# An antibody Fv against the helical face of a Nitrosomonas toxin

The surface this Fv covers on its target, a toxin from Nitrosomonas, consists mostly of helices, with a little strand at one edge. It mixes exposed aliphatic and aromatic side chains with threonines and several glutamates. All structures and binding effects here are model predictions, not experimental findings.

Target sequence: MSSPNSYELIITNPARDDLEAIAVYSFIKWGEELTTKYTEELYETITNIANNPETGKSRYGVPRVIKGCKSGRHVVFYRIAGQTIFIIRVLHETMDHGRHF

Starting Fv: VH: QVQLQQSGAELVKPGASVKISCKASGVNVTFMSINWVKQRPGKGLEWIGQIDLFFGNTNYNGKFKGKATLTADKSSSTAYMQLSSLSSEDSAVYFCARSYVLLSFYGLYYWGQGTSVTVSS VL: DIQMTQTTSSLSASLGDRVTISCRASQDISKYLNWYQQKPDGTVKLLIYYASSLYSGVPSRFSGSGSGTDYSLTISNLEQEDIATYFCQQSKNTVMTFGGGTKLEIK

This is the structural model for those sequences.
């Protein structure tokens, strides 16, 4: 039995919009240096999900097929479908996450 | 430091196709978009489109839909642009330029050296 | 598409001068405006992003300003290496567009 090596990663349109909004807000509030670092950490979390999709956790009020991984003050939400990982949303940790699914 | 290496100059016949490459190296190559820009003498700069290397999504200037096709090989960090049905109006220098994926306000922060395409009969 | 206009296509100035290059958008671009320098050898570099933010390594004699539809690039204390063509570019919309360029010569 061979081990799977990789998943195809798809960033959904809502998740793309979430990432841009986070970057714009962070730039206005913190400036370029901190924003670049923060967004690169989000992208690293997304990459780690593709490599280790079992590390995500179920979250209160969120459908159980959707897992979350924390990055800074945000949670990256995703689901697995076959050999594909869909990044669904990137939401601030203080939001009522269930309302966004 | 990030580098973009473009393929060499092309001399091609009208009606042919050409495919030029842009190989990225350095840090953070996974989360970049490659943009393509055309410069004809005396005409300034025209944005053709972009492709993100990790996610594979493309966006095109409508003027270049059907003319340009953007592809990427994630494993080699290389983006490609194919130009089809070449005419004299396609003679130009073509740049690739790097932007952060999903961040529209940082601009095109690193540019390749350019690839000259000459279409002659 | 958003049209970008640089009404001055070429300009001459003396070493040490202060030079201002203008750029106008056909609609509000909310400071999504970048400036590029193209040297005579064809090399292109980012100078300014987001209307007024100086890109890493760019000399502080370069500055950008503007909002809405009207933007400008200012070069203080002009130096020989500033001989180049300067392009503005909007990134408000998915389809990015450039101004026609302003060629700067030292005289």
């Amino acid at each position: 039995m061979s081990s799977p090596n990789s998943y195809e990663l798809i960033i959904t349109n809502p998740a793309r919009d979430d990432l841009e909004a986070i970057a714009v807000y962070s730039f206005i509030k913190w400036g370029e240096e901190l924003t670049t670092k923060y967004t690169e950490e989000l992208y690293e979390t997304i990459t780690n999900i593709a490599n280790n999709p079992e590390t995500g956790k179920s979250r209160y009020g969120v459908p159980r097929v959707i897992k979350g991984c924390k990055s800074g003050r945000h949670v990256v939400f995703y689901r697995i479908a076959g050999q594909t990982i869909f990044i669904i949303r990137v939401l601030h940790e203080t939001m009522d996450h269930g309302r966004h699914f | 430091q990030v580098q973009l290496q473009q393929s060499g100059a092309e001399l091609v016949k009208p009606g042919a196709s050409v495919k030029i490459s842009c190989k990225a190296s350095g840090v953070n190559v996974t989360f970049m978009s490659i943009n393509w820009v055309k410069q004809r003498p005396g005409k300034g700069l025209e944005w053709i489109g972009q492709i993100d290397l990790f996610f594979g999504n493309t966006n095109y200037n409508g003027k270049f839909k059907g003319k340009a096709t953007l592809t990427a090989d994630k494993s080699s960090s290389t983006a490609y642009m194919q130009l089809s049905s070449l005419s004299s109006e396609d003679s130009a220098v073509y740049f690739c330029a790097r932007s952060y994926v999903l961040l529209s306000f940082y601009g095109l922060y690193y540019w390749g050296q350019g690839t000259s395409v000459t279409v002659s009969s | 598409d958003i049209q970008m206009t640089q009404t001055t296509s070429s300009l001459s100035a003396s070493l040490g001068d202060r030079v201002t290059i203008s750029c106008r958008a056909s609609q509000d671009i909310s400071k999504y405006l970048n400036w590029y320098q193209q040297k005579p050898d064809g090399t292109v570099k980012l100078l300014i992003y987001y209307a007024s933010s100086l890109y890493s390594g760019v000399p502080s004699r370069f500055s950008g300003s503007g909002s809405g539809t009207d933007y400008s690039l200012t070069i203080s204390n002009l130096e020989q290496e500033d001989i180049a063509t300067y392009f503005c570019q909007q990134s408000k919309n998915t389809v990015m567009t450039f101004g026609g360029g302003t060629k700067l010569e030292i005289k």

Numbering runs sequentially along each chain, not by an antibody scheme. Fv residues are marked heavy or light, and unmarked residues belong to the toxin.

At the start, heavy CDR-H3 reaches from Tyr43 across Leu19, Glu20 and Ala23 to Phe27 and Thr36. CDR-H2 covers the strand residues Leu9 and Ile11, while the light chain meets Phe27 and Glu32. Each variant is built on and compared with the reference, the best design up to that point.

## CDR-H3 and the light chain around Glu20 and Phe27

Heavy Phe105Leu outperforms the starting design in silico by a wide margin and becomes the reference. Leucine keeps the packing on Ala23 and Phe27, and its backbone now hydrogen-bonds to Glu20. Heavy Ser104 switches to a backbone bond with the same glutamate, and heavy Leu103 packs against it. The smaller side chain probably lets the loop settle with its main chain facing the carboxylate.

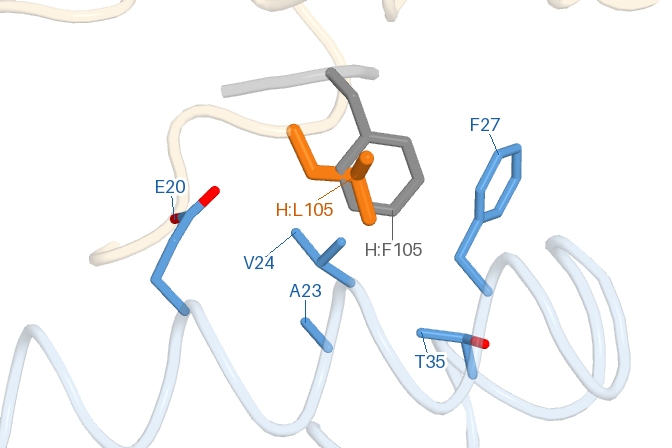
Heavy Phe105Leu beside Glu20, Ala23 and Phe27, with the old side chain gray, the new one orange and the toxin's residues blue. In every panel, a dashed line is a polar contact in that particular model; the description keeps to bonds found in a majority of the models.

Heavy Leu102Met/Leu105Val with light Tyr32Asp underperforms badly. Heavy residue 102 trades Ile11 and Tyr43 for Arg16, and the short valine reaches Val24 instead of Ala23 and Phe27. Both backbone bonds to Glu20 disappear, while light Asp32 puts a negative charge where tyrosine offered that glutamate a hydrogen bond. Any of the three could be costly.

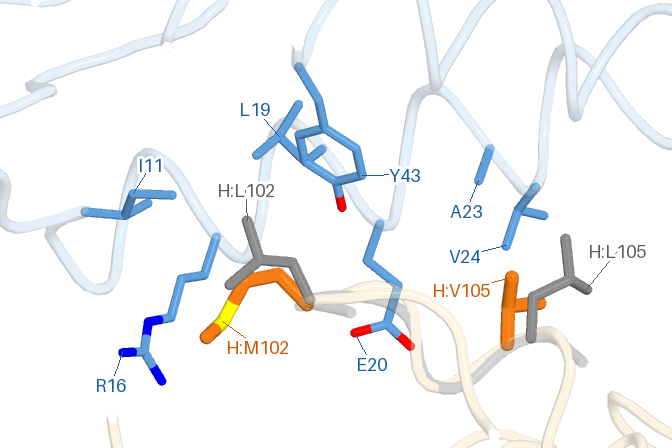
Heavy Leu102Met/Leu105Val with Ile11, Arg16, Ala23, Val24 and Tyr43.

With heavy Ser104Leu, the computed outcome is essentially unchanged, and serine stays. Leucine adds packing on Glu20 and preserves the backbone bond, which suggests that the main chain matters more here than the side chain.

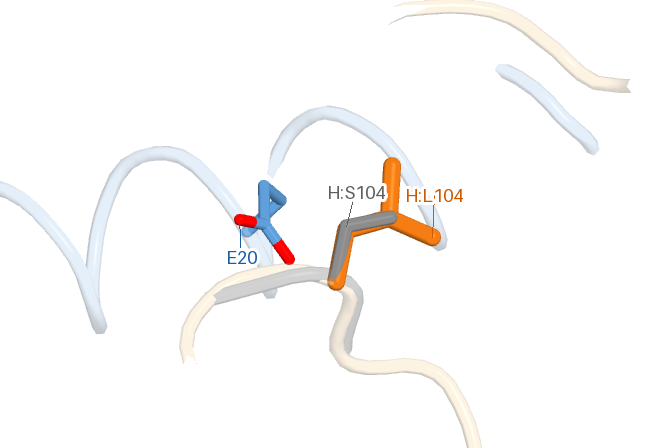
Heavy Ser104Leu next to Glu20.

Heavy Tyr106Phe falls far below the reference in silico. Tyrosine packs on Glu32 and hydrogen-bonds to Thr36, whereas phenylalanine lies against Val24, Phe27 and Ile28 in a shifted pose. The hydroxyl seems to hold the ring at this polar spot, and the new hydrophobic contacts do not make up for its loss.

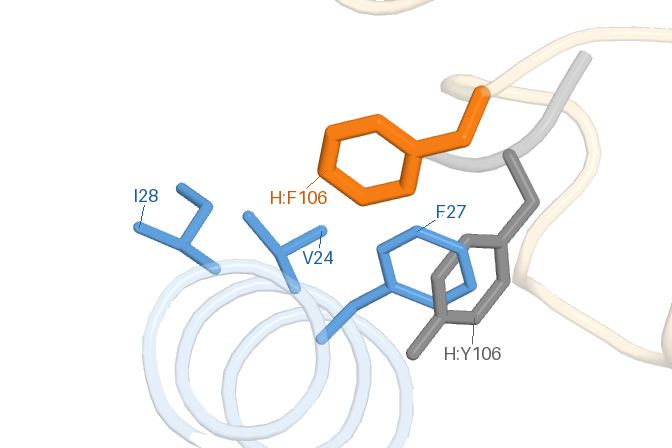
Heavy Tyr106Phe near Val24, Phe27 and Ile28, with the old binder laid onto the new pose.

Light Ser53Asp also underperforms heavily. Serine rests on Phe27, but aspartate hardly reaches it, and the CDR-H3 backbone loses its bonds to Glu20. A carboxylate is presumably a poor neighbor for an aromatic ring on an already acidic surface.

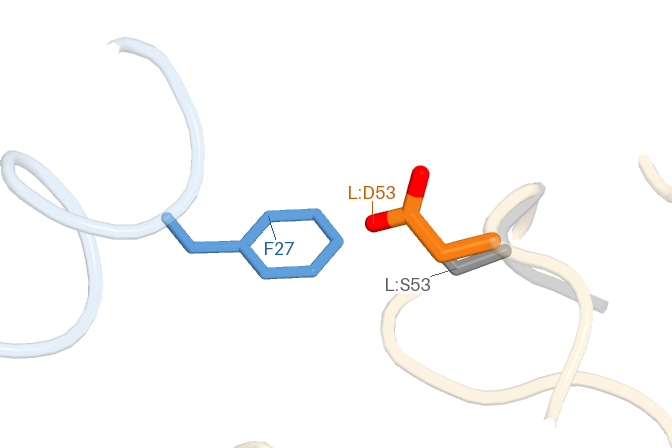
Light Ser53Asp beside Phe27.

Combining heavy Tyr106Phe with light Tyr32Arg/Tyr49Val gives a variant that greatly underperforms. Arginine forms a salt bridge with Glu20, but heavy Ser104 loses its backbone bond there. Heavy Phe106 and light Val49 both touch Phe27, without the tyrosines' hydrogen bonds to Thr36 and Glu32. The salt bridge does not rescue the combination, though its own effect cannot be separated out.

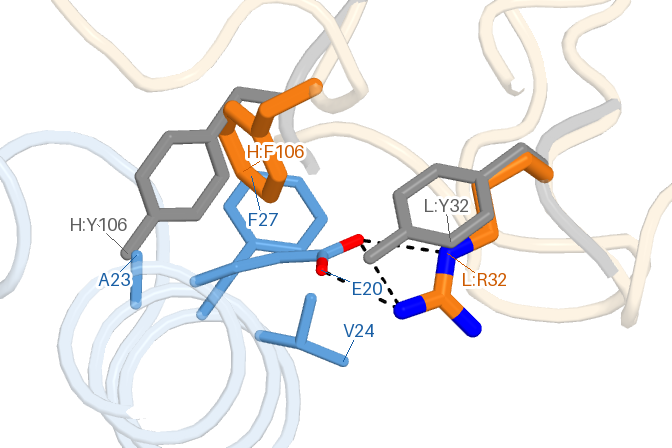
Heavy Tyr106Phe and light Tyr32Arg near Glu20, Val24 and Phe27, with the old binder laid onto the new pose.

## Across the face, from Phe27 to the strand edge

Heavy Phe31Tyr/Leu103Ile with light Ser53Ala outperforms the reference and replaces it. Heavy Tyr31 keeps the ring's packing on Glu40, Tyr43 and Glu44 and adds a hydrogen bond to Glu44. Heavy Ile103 exchanges Thr39 for Leu19 while staying on Glu20 and Ala23, and light Ala53 still rests on Phe27. Both the added hydroxyl and the more hydrophobic packing look suitable, but no single substitution can take the credit.

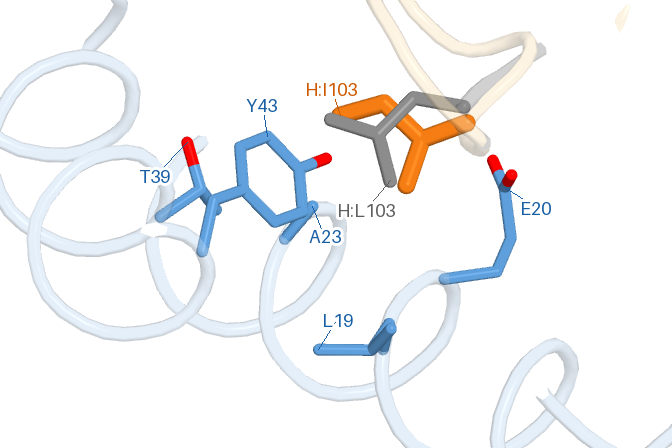
Heavy Leu103Ile among Leu19, Glu20, Ala23 and Thr39.

For heavy Leu105Tyr with light Tyr32Arg/Tyr50Leu, the result is severe underperformance in silico. The original residues engage Glu20, Ala23, Val24 and Phe27, but the variant cannot be placed reliably, so its contacts explain nothing. Crowding by a ring at heavy 105 would fit the earlier preference for leucine over phenylalanine, though that is conjecture.

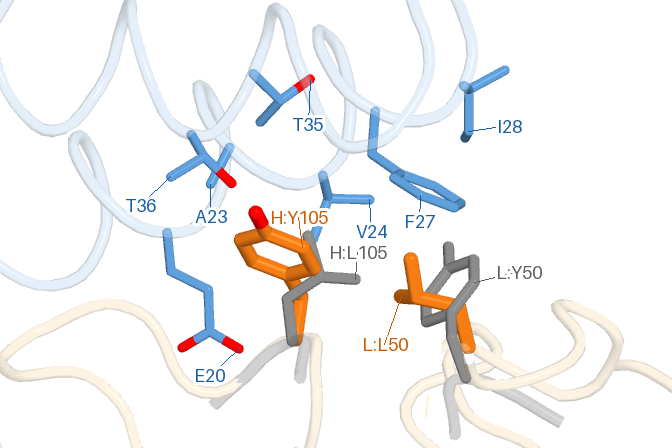
Heavy Leu105Tyr and light Tyr50Leu near Glu20, Ala23, Val24 and Phe27.

Heavy Phe55Ile/Val101Ala outperforms the reference, and both substitutions are carried forward. Isoleucine keeps Leu9 and Ile11 but releases Tyr43 and Ile46. Alanine gives up packing on Tyr43 while retaining the backbone bond to it. Heavy Phe54 now reaches Ile46, and heavy Leu102 reaches Leu19. Trimming these side chains may let their neighbors seat better, even though heavy Tyr100 loses hydrogen bonds to Thr36 and Thr39.

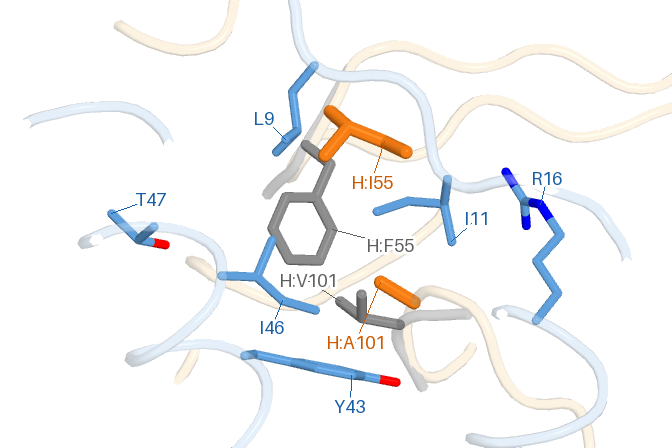
Heavy Phe55Ile/Val101Ala with Leu9, Ile11, Tyr43 and Ile46.

## The heavy chain around Glu40 and Tyr43

Heavy Tyr31Val/Tyr100Met underperforms in silico. Valine still touches Glu40 and Tyr43. Methionine keeps Thr39 and Tyr43 but loses Thr36 and Glu40, including the hydrogen bond to the latter. Removing both polar rings probably leaves this stretch of helix less well covered.

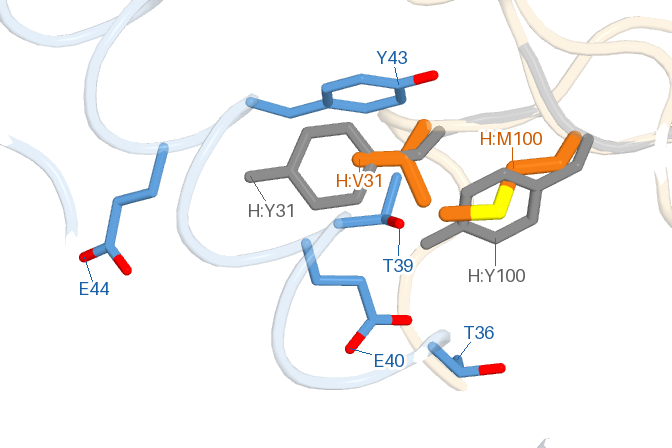
Heavy Tyr31Val/Tyr100Met along Thr36, Thr39, Glu40 and Tyr43.

The reference also outperforms a variant pairing heavy Tyr31Phe with light Tyr50Lys. Phenylalanine keeps Glu40 and Tyr43 and adds Glu44, whereas lysine leaves Phe27 and only grazes Val24. Losing the light-chain ring from that hydrophobic patch is the likelier cause, although neither substitution is tested alone.

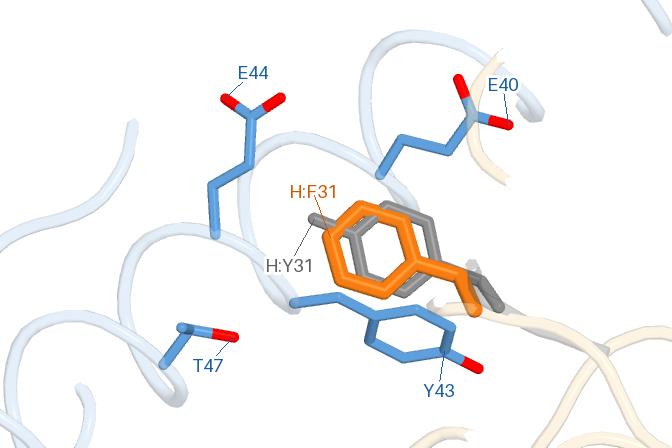
Heavy Tyr31Phe beside Glu40, Tyr43 and Glu44.

Heavy Thr30Arg performs on a par with the reference and is not kept. Threonine makes no consistent contact, while arginine forms a salt bridge with Glu44. At the rim, such a pair may gain little over contact with water.

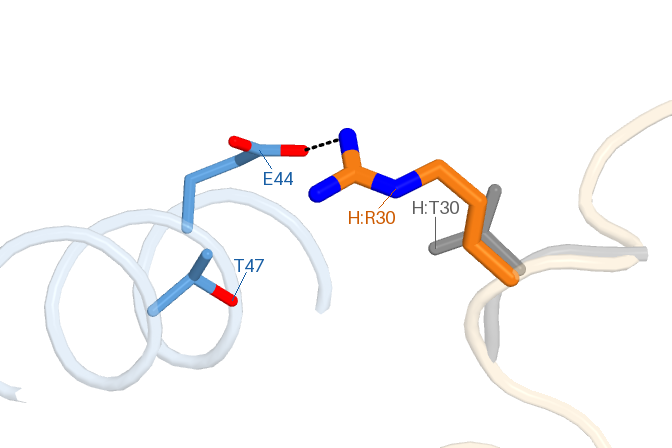
Heavy Thr30Arg near Glu44 and Thr47.

On its own, heavy Phe54Ile underperforms. The ring packs on Tyr43 and Ile46, while isoleucine merely brushes Tyr43. Unlike heavy 55 next door, this position appears to need the ring's reach and breadth.

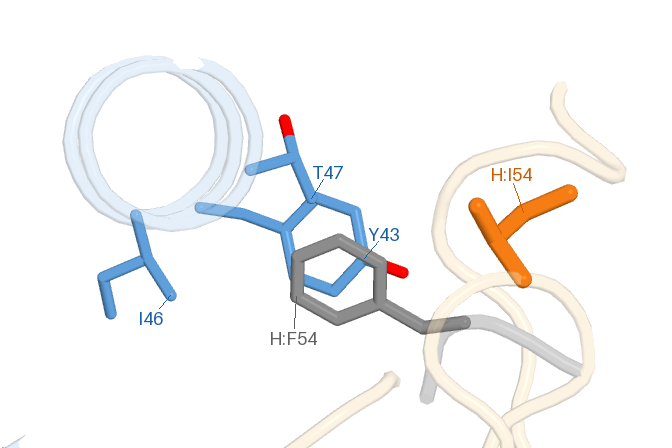
Heavy Phe54Ile with Tyr43, Ile46 and Thr47.

Underperformance is also the computed result for heavy Tyr31Ile/Phe54Met/Ser104Lys. Isoleucine keeps Tyr43 but loses Glu40, and methionine leaves Tyr43 and Ile46 for Thr47. Lysine retains the backbone bond to Glu20 and packs on it, much as leucine did. Heavy Tyr100 also slips off Thr39 and Tyr43, so thinner aromatic cover on this helix is a plausible explanation.

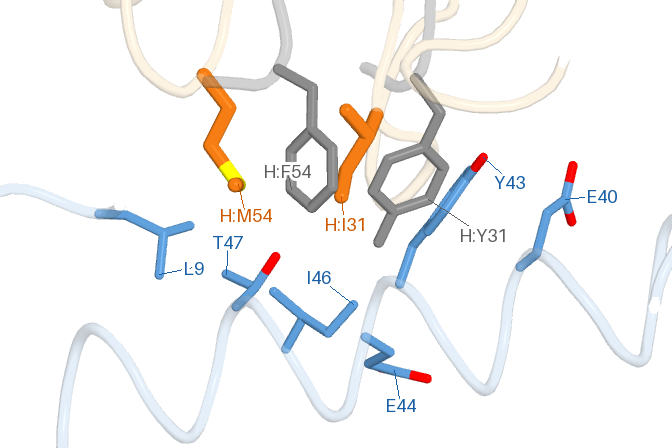
Heavy Tyr31Ile/Phe54Met near Glu40, Tyr43, Ile46 and Thr47.

Heavy Tyr100Arg neither outperforms nor underperforms appreciably, so tyrosine stays. Arginine gives up Thr36 and Glu40 but hydrogen-bonds to Thr39 and Tyr43 and still packs on Tyr43. Heavy Ile103 meanwhile moves from Leu19 and Glu20 to Thr39 and Tyr43. The gains and losses seem to balance.

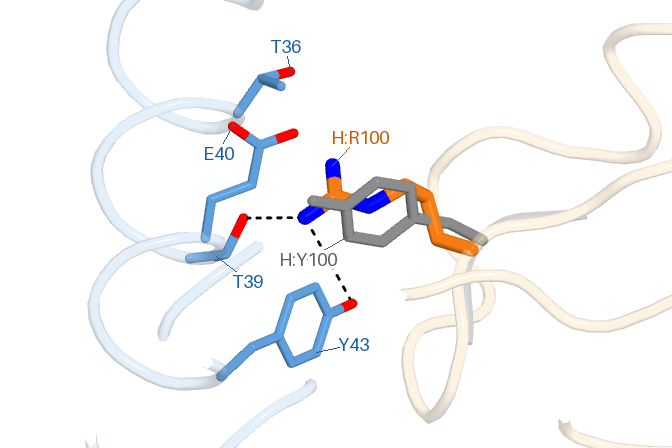
Heavy Tyr100Arg among Thr36, Thr39, Glu40 and Tyr43.

## The interface as a whole

The best design carries heavy Phe31Tyr/Phe55Ile/Val101Ala/Leu103Ile/Phe105Leu and light Ser53Ala. It far outperforms the starting Fv in silico, with a confidently predicted interface.

Final Fv: VH: QVQLQQSGAELVKPGASVKISCKASGVNVTYMSINWVKQRPGKGLEWIGQIDLFIGNTNYNGKFKGKATLTADKSSSTAYMQLSSLSSEDSAVYFCARSYALISLYGLYYWGQGTSVTVSS VL: DIQMTQTTSSLSASLGDRVTISCRASQDISKYLNWYQQKPDGTVKLLIYYASALYSGVPSRFSGSGSGTDYSLTISNLEQEDIATYFCQQSKNTVMTFGGGTKLEIK

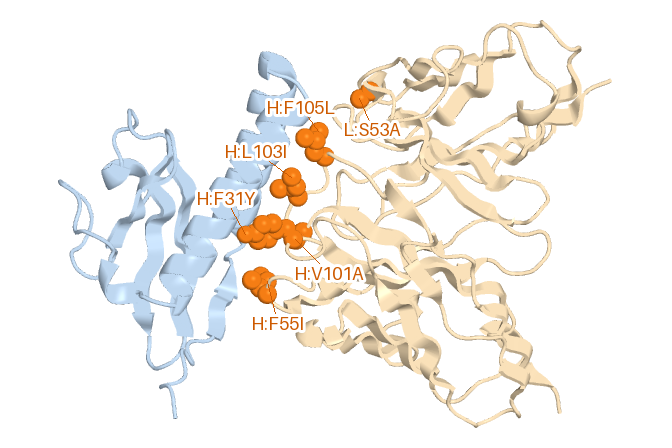
The final complex, with the toxin pale blue, the Fv pale orange and side chains that differ from the start as orange spheres.

The predictions favor a CDR-H3 that presents the backbone of heavy 104 and 105 to Glu20, with light Tyr32 bonding to it as well. Leucine at heavy 105, packed on Ala23 and Phe27, gives the clearest single gain, while heavy 104 tolerates a larger side chain. Aliphatic residues at heavy 55, 102 and 103 suit the patch formed by Leu9, Ile11 and Leu19, and alanine suffices at heavy 101, whose backbone bonds to Tyr43.

Rings are favored on either side. Heavy Phe54 covers Tyr43 and Ile46, and heavy Tyr106 needs its hydroxyl for Thr36. With less direct evidence, the predictions also favor keeping heavy Tyr31 over Glu40 and Tyr43, light Tyr49 at Glu32 and light Tyr50 on Phe27. Heavy 100 accepts tyrosine or arginine, both able to pack and hydrogen-bond, and light 53 suits a small, uncharged residue.

They disfavor aspartate beside Phe27, and probably beside Glu20, as well as changes that pull the loop's backbone away from that glutamate. Although the surface is acidic, no variant with an added positive charge outperforms its reference.